Designing a nanobody against a gliding motility-associated C-terminal domain-containing protein

Target, from Chitinophagaceae: MIRVIGITLVLLASLVYKSSAQEAKMNANQTQVKQRNIMIPNAFTPNGDGVNDVFKLINVSGEQLLELKIFNRWGTIVYSSTDAGEGWDGRYKNAEQPVGVYGYGIRIKYNDGVIETYRGTITLIR

Starting nanobody, numbered sequentially along the chain: QVQLQESGGGLVQAGGSLRLSCAASGSTFITLFMGWYRQAPGKEREQVAGIIYSGITDYADSVKGRFTISRDNDTVYLQMNSLKPEDTAVYYCAALAFDKDGGGRFEEYWGQGTQVTVSS

Backbone model:
């Protein structure tokens, strides 16, 4: 329920009606469907080669990052941001963090005003 | 705000076992991490064991092989075997979590602590 808007309309039948109410309803549904293109990576390689050197959200287009926290296996927050243009480079207090699995919590406000909460893991590989 | 509540502490002889549990008072609680910490008199609080939502665990060197952390939804457990007098402390449950009905962000939550006393 929380990550997918299950409202998808097949527009073929709506061409018959040509009403203002019908058009507004179709526009609202299409807007909701189009606002769920963000991807959360599950791995990154902060090794300085210019490829996947940071962990960040992908396909952000107007959505608001309310909260991104990354924590280690002890629950220590090693990265926190509210700026979707930023990413985690695998460092904490100027020290490279060990390879392995890290947890994240992410809260995103989508363009239709819906807020979704995500939890998961990301693998730091070098 | 959701509160964590520890249980299962008490007095036990060296070599014995105890099982601590910690439950959150809120069914809309989304956990990222849960862990156990302890504080002995005159010492700083120290990490004992942690578990991420995905099930990945870690332990302090002093308890590896003797303690096991586990999780069932938003309840976390600490099975403590082969207890030593050095394990005597107040044990605290902690969580990094989100309460859907609360303040709207991931926050750190702590329990009130439960006393574990290991007699020689």

All structures and outcomes here come from computer prediction, and real binding may differ.

What happens when two CDR2 residues change together, I to M at position 52 and Y to F at position 53? The result is a better predicted binder. M52 keeps isoleucine's contacts with target F71 and R73 and also reaches target Y102. Y53 rested only on target R119, whereas F53 also lies against target F71, G120 and T121. A flexible methionine and a ring without its hydroxyl may fit this partly aromatic surface more closely, though neither swap can be credited alone. This design becomes the parent sequence, on which further swaps are made.

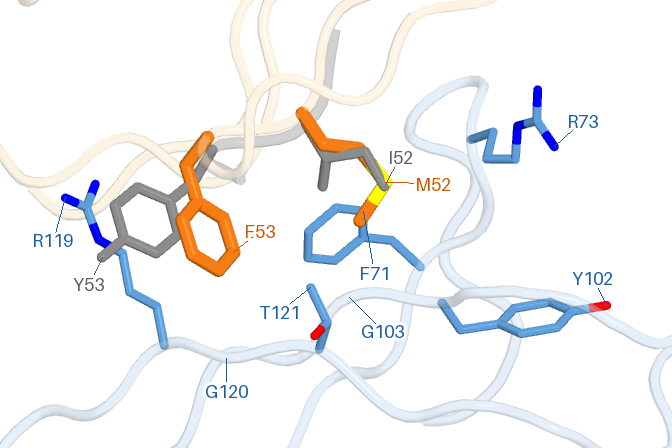
I to M at position 52 and Y to F at position 53, with old side chains gray, new ones orange, and target residues including F71, Y102 and R119 blue. Only one of the repeated predictions is pictured each time, with dashes for its possible hydrogen bonds; a bond that most other predictions lack is treated as absent in the text.

How does T to K at position 31, in CDR1, fare? Predicted binding is about the same. Both residues hydrogen-bond to target R119 through their backbone, which may explain why the side chain matters little. The parent sequence keeps T31.

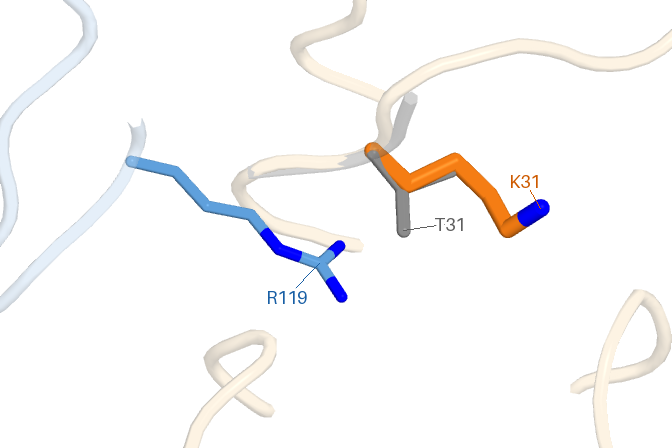
T to K at position 31, beside target R119.

What about I to Q at position 30 in CDR1, together with F to L at position 53? This design is predicted to bind far worse. I30 sat against target T117, while the polar Q30 only grazes target R119. L53 holds on to R119 but loses the ring's other contacts, including target F71. Reduced nonpolar packing at either site could be responsible, and both swaps are dropped.

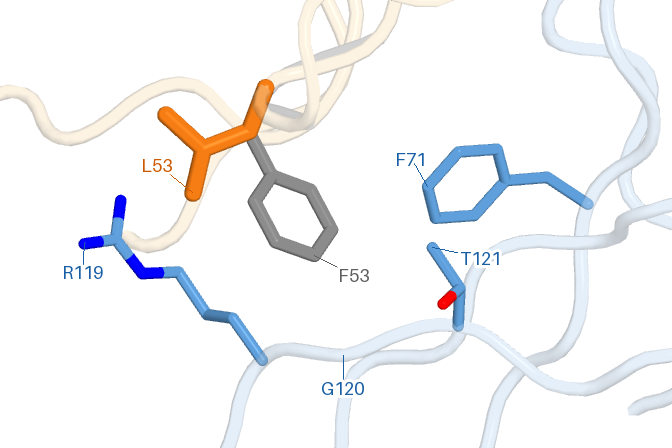
F to L at position 53, with target F71, R119, G120 and T121.

What follows from G to Q at position 50 in CDR2 and R to A at position 105 in CDR3? The pair makes a far poorer predicted binder. In the parent sequence, G50 just brushes target W74, and binder R105 lies near the like-charged target K69. The variant cannot be placed reliably on the target, so its contacts offer no explanation. Glutamine might crowd a spot that suits glycine, but the round does not separate the swaps. Neither is kept.

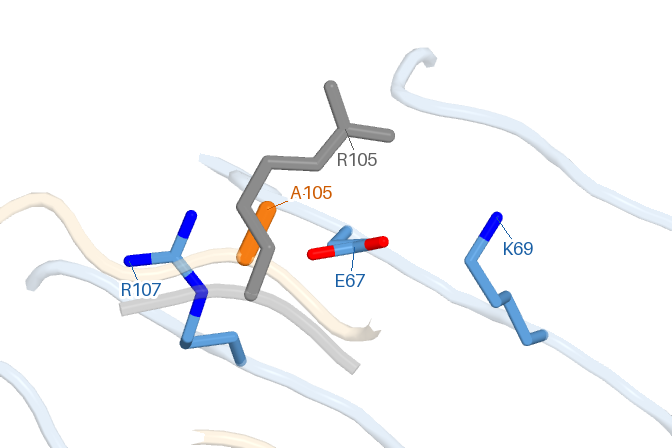
R to A at position 105, with target E67, K69 and R107.

How does the design respond to D to G at position 58, in CDR2? It is predicted to bind better. D58 lay against target R73 and W74 and formed a salt bridge with R73, while glycine hardly meets either. In the nanobody framework, Q47 takes over from Y37 in hydrogen-bonding to the backbone of W74. Binder F98 also gains target T117, and binder R105 no longer sits close to target K69. The extra room may let the interface settle in a way that outweighs the salt bridge. G58 joins the parent sequence.

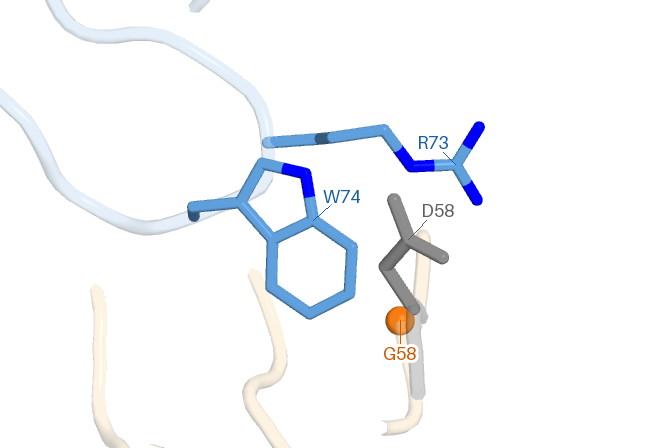
D to G at position 58, beside target R73 and W74.

What does F to I at position 106, in CDR3, do? Predicted binding hardly changes. F106 covers target E67, G105, I106, R107 and T117, and its backbone hydrogen-bonds to target E67 and K69. Isoleucine keeps the bond to E67 and covers a smaller patch of E67, K69 and G105. Binder F98 picks up target G105 and I106, perhaps compensating. F106 stays.

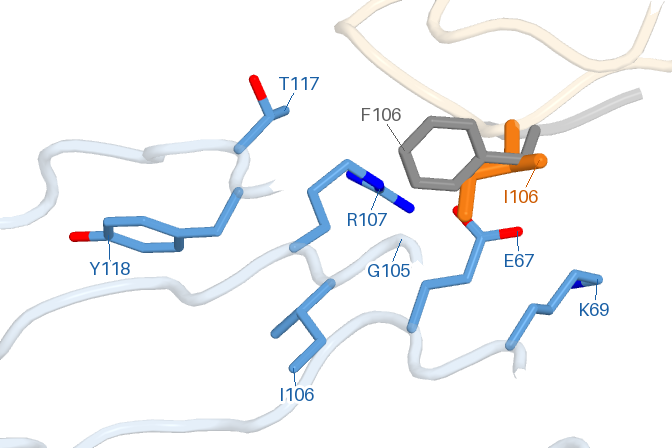
F to I at position 106, with target E67, K69, G105, I106, R107 and T117.

And if F to I at position 106 comes with E to T at position 108, also in CDR3? The design is predicted to bind about as well as the parent sequence. Isoleucine makes the same contacts as in the previous round. Neither glutamate nor threonine at 108 touches the target consistently, so that charge appears dispensable. The pair is not adopted.

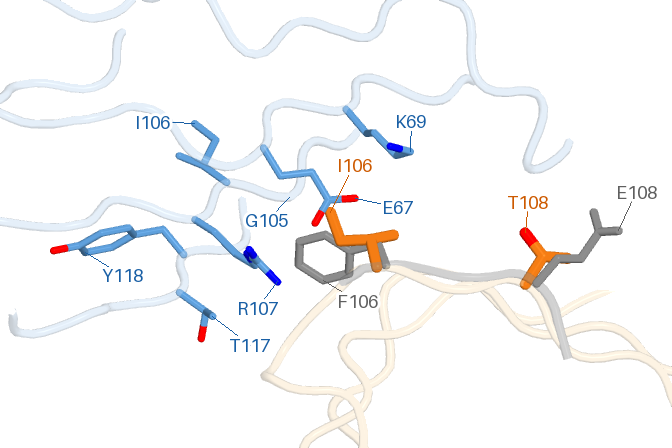
F to I at position 106 and E to T at position 108, with target E67, K69 and R107 among the residues drawn.

What comes of R to Q at position 105 with F to Q at position 106? The outcome is a far poorer predicted binder. Binder residue 105 makes only glancing contact before and after, but Q106 loses all of phenylalanine's steady contacts, including the backbone hydrogen bonds. Since isoleucine is tolerated, position 106 probably needs a hydrophobic side chain to hold the loop against the target's strands. The swap at 105 may also contribute, and both are discarded.

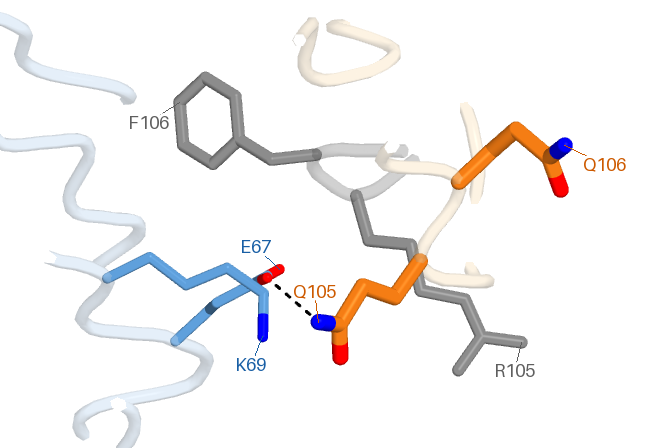
R to Q at position 105 and F to Q at position 106, with the old binder laid onto the new pose near target E67 and K69.

What is the effect of F to D at position 98, in CDR3? The design is predicted to bind worse. The ring lay against target R107 and T117, whereas aspartate only skims T117 and forms no salt bridge with R107. This site seems to reward a broad packing surface more than an opposite charge, so F98 remains.

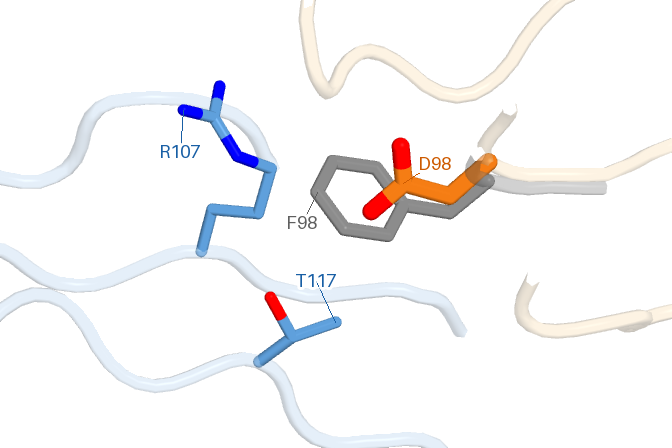
F to D at position 98, beside target R107 and T117.

How does T to D at position 28, in CDR1, combine with F to I at position 106? Predicted binding stays roughly level. Residue 28 has no lasting target contact in either form, and isoleucine again covers target E67, K69 and G105. The parent sequence is unchanged.

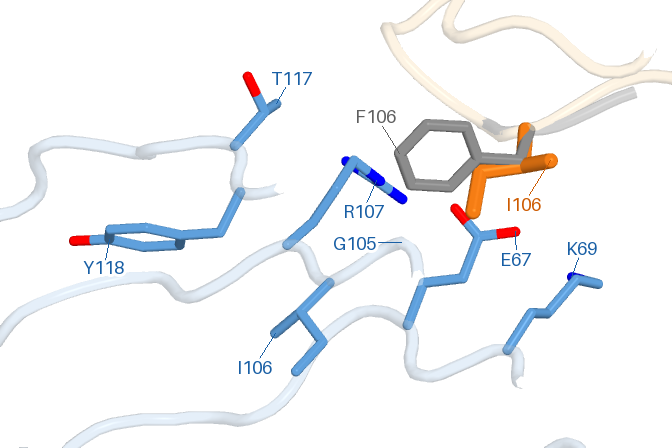
F to I at position 106, with target E67, K69, G105 and neighboring residues.

What does T to D at position 28 do alone? It makes neither a better nor a poorer predicted binder. Both side chains stay clear of the target, so the added charge presumably has no partner. T28 is retained.

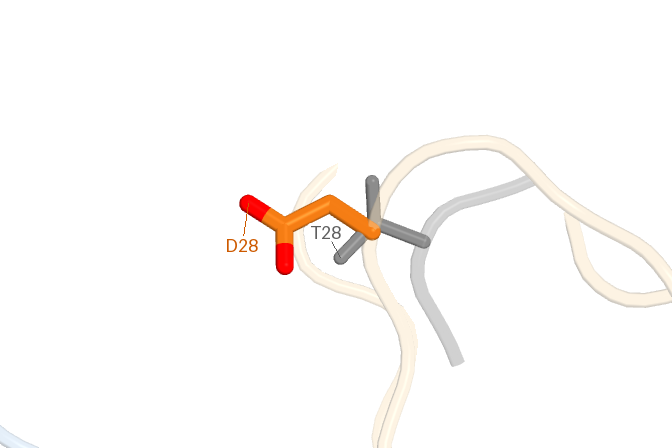
T to D at position 28, with no target residue close enough to draw.

How does G to L at position 102, in CDR3, turn out? It gives a poorer predicted binder. Neither residue makes steady contact with the target, so direct contacts do not explain this. Elsewhere some contacts form, while binder I30, L32 and F53 lose target T117, G105 and F71, respectively. Glycine may permit a loop shape that leucine disfavors, and it stays.

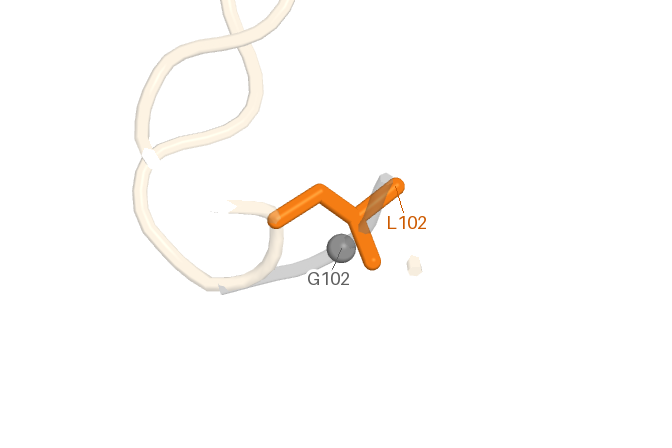
G to L at position 102, with no target residue near enough to show.

What happens with L to H at position 32 in CDR1 and F to Q at position 98? This variant is predicted to bind far worse. H32 keeps leucine's contacts with target F71 and R119 but loses target G105. Q98 keeps target T117 but loses target R107. Both swaps make a hydrophobic contact residue more polar, which plausibly weakens packing, though their shares are unknown. Neither is carried forward.

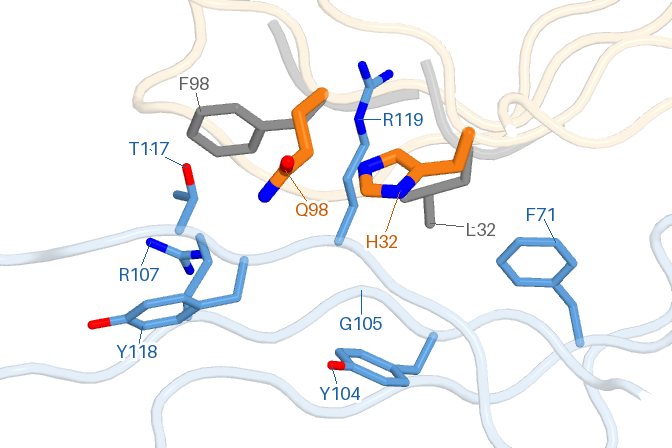
L to H at position 32 and F to Q at position 98, with target F71, G105, R107, T117 and R119.

What about Y to F at position 59, in CDR2? It is a poorer predicted binder. Both rings only brush target W74, and the contacts give no reason for the decline. The parent sequence keeps its tyrosine.

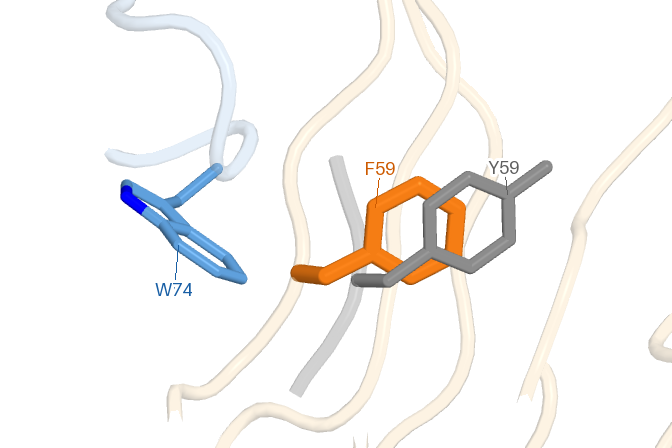
Y to F at position 59, near target W74.

How does I to F at position 30 fare? It is predicted to bind about equally well. The ring keeps the contact with target T117 and adds target R119, suggesting that either hydrophobic residue suits this spot. I30 stays.

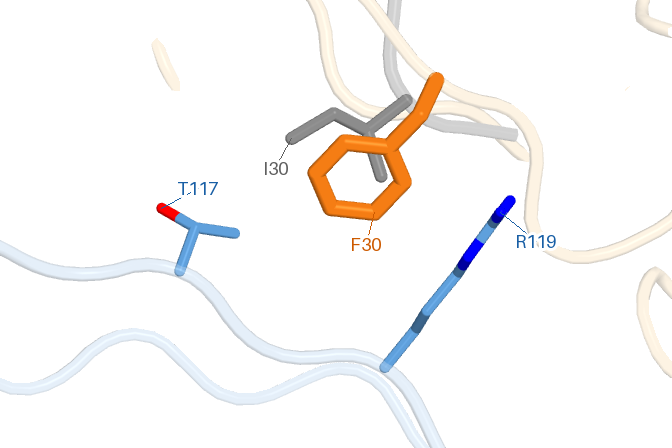
I to F at position 30, beside target T117 and R119.

The best design overall carries I to M at position 52, Y to F at position 53 and D to G at position 58. It is predicted to bind far better than the starting nanobody, with a confidently modelled interface.

Final sequence: QVQLQESGGGLVQAGGSLRLSCAASGSTFITLFMGWYRQAPGKEREQVAGIMFSGITGYADSVKGRFTISRDNDTVYLQMNSLKPEDTAVYYCAALAFDKDGGGRFEEYWGQGTQVTVSS

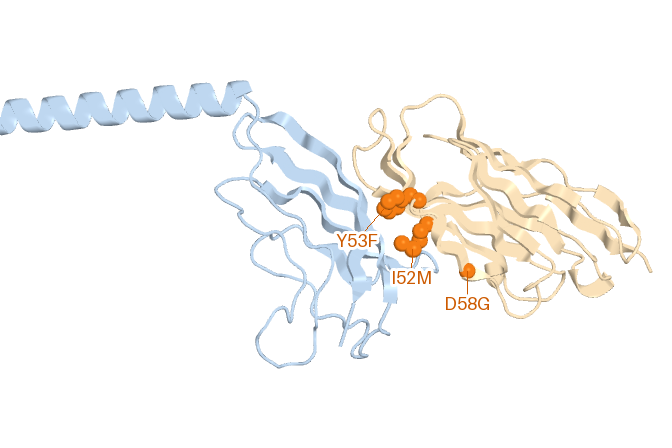
The whole final complex, with the target pale blue, the binder pale orange and the side chains that differ from the start as orange spheres.

The predictions favor a binder that covers the target's strands with hydrophobic side chains. Binder L32, F33, M52, F53 and L96 surround target F71, while I30 and F98 meet target T117, and F98 and F106 rest on target R107. Isoleucine and phenylalanine both serve at 30 and 106. Backbone hydrogen bonds from binder T31, T57, G104 and F106 reach target R119, R73, R107 and the E67 and K69 pair, respectively. Beside the target's R73 and W74 loop, glycine is favored over aspartate at binder position 58, with Q47 bonding to the W74 backbone.

The predictions also favor keeping binder G102 and Y59, although they make little or no contact, and they tolerate the swaps tried at 28, 31 and 108. They argue against aspartate at 98. On the evidence of paired swaps only, they also discourage polar residues at 30, 32 and 106, leucine at 53, and glutamine at 50 combined with alanine at 105.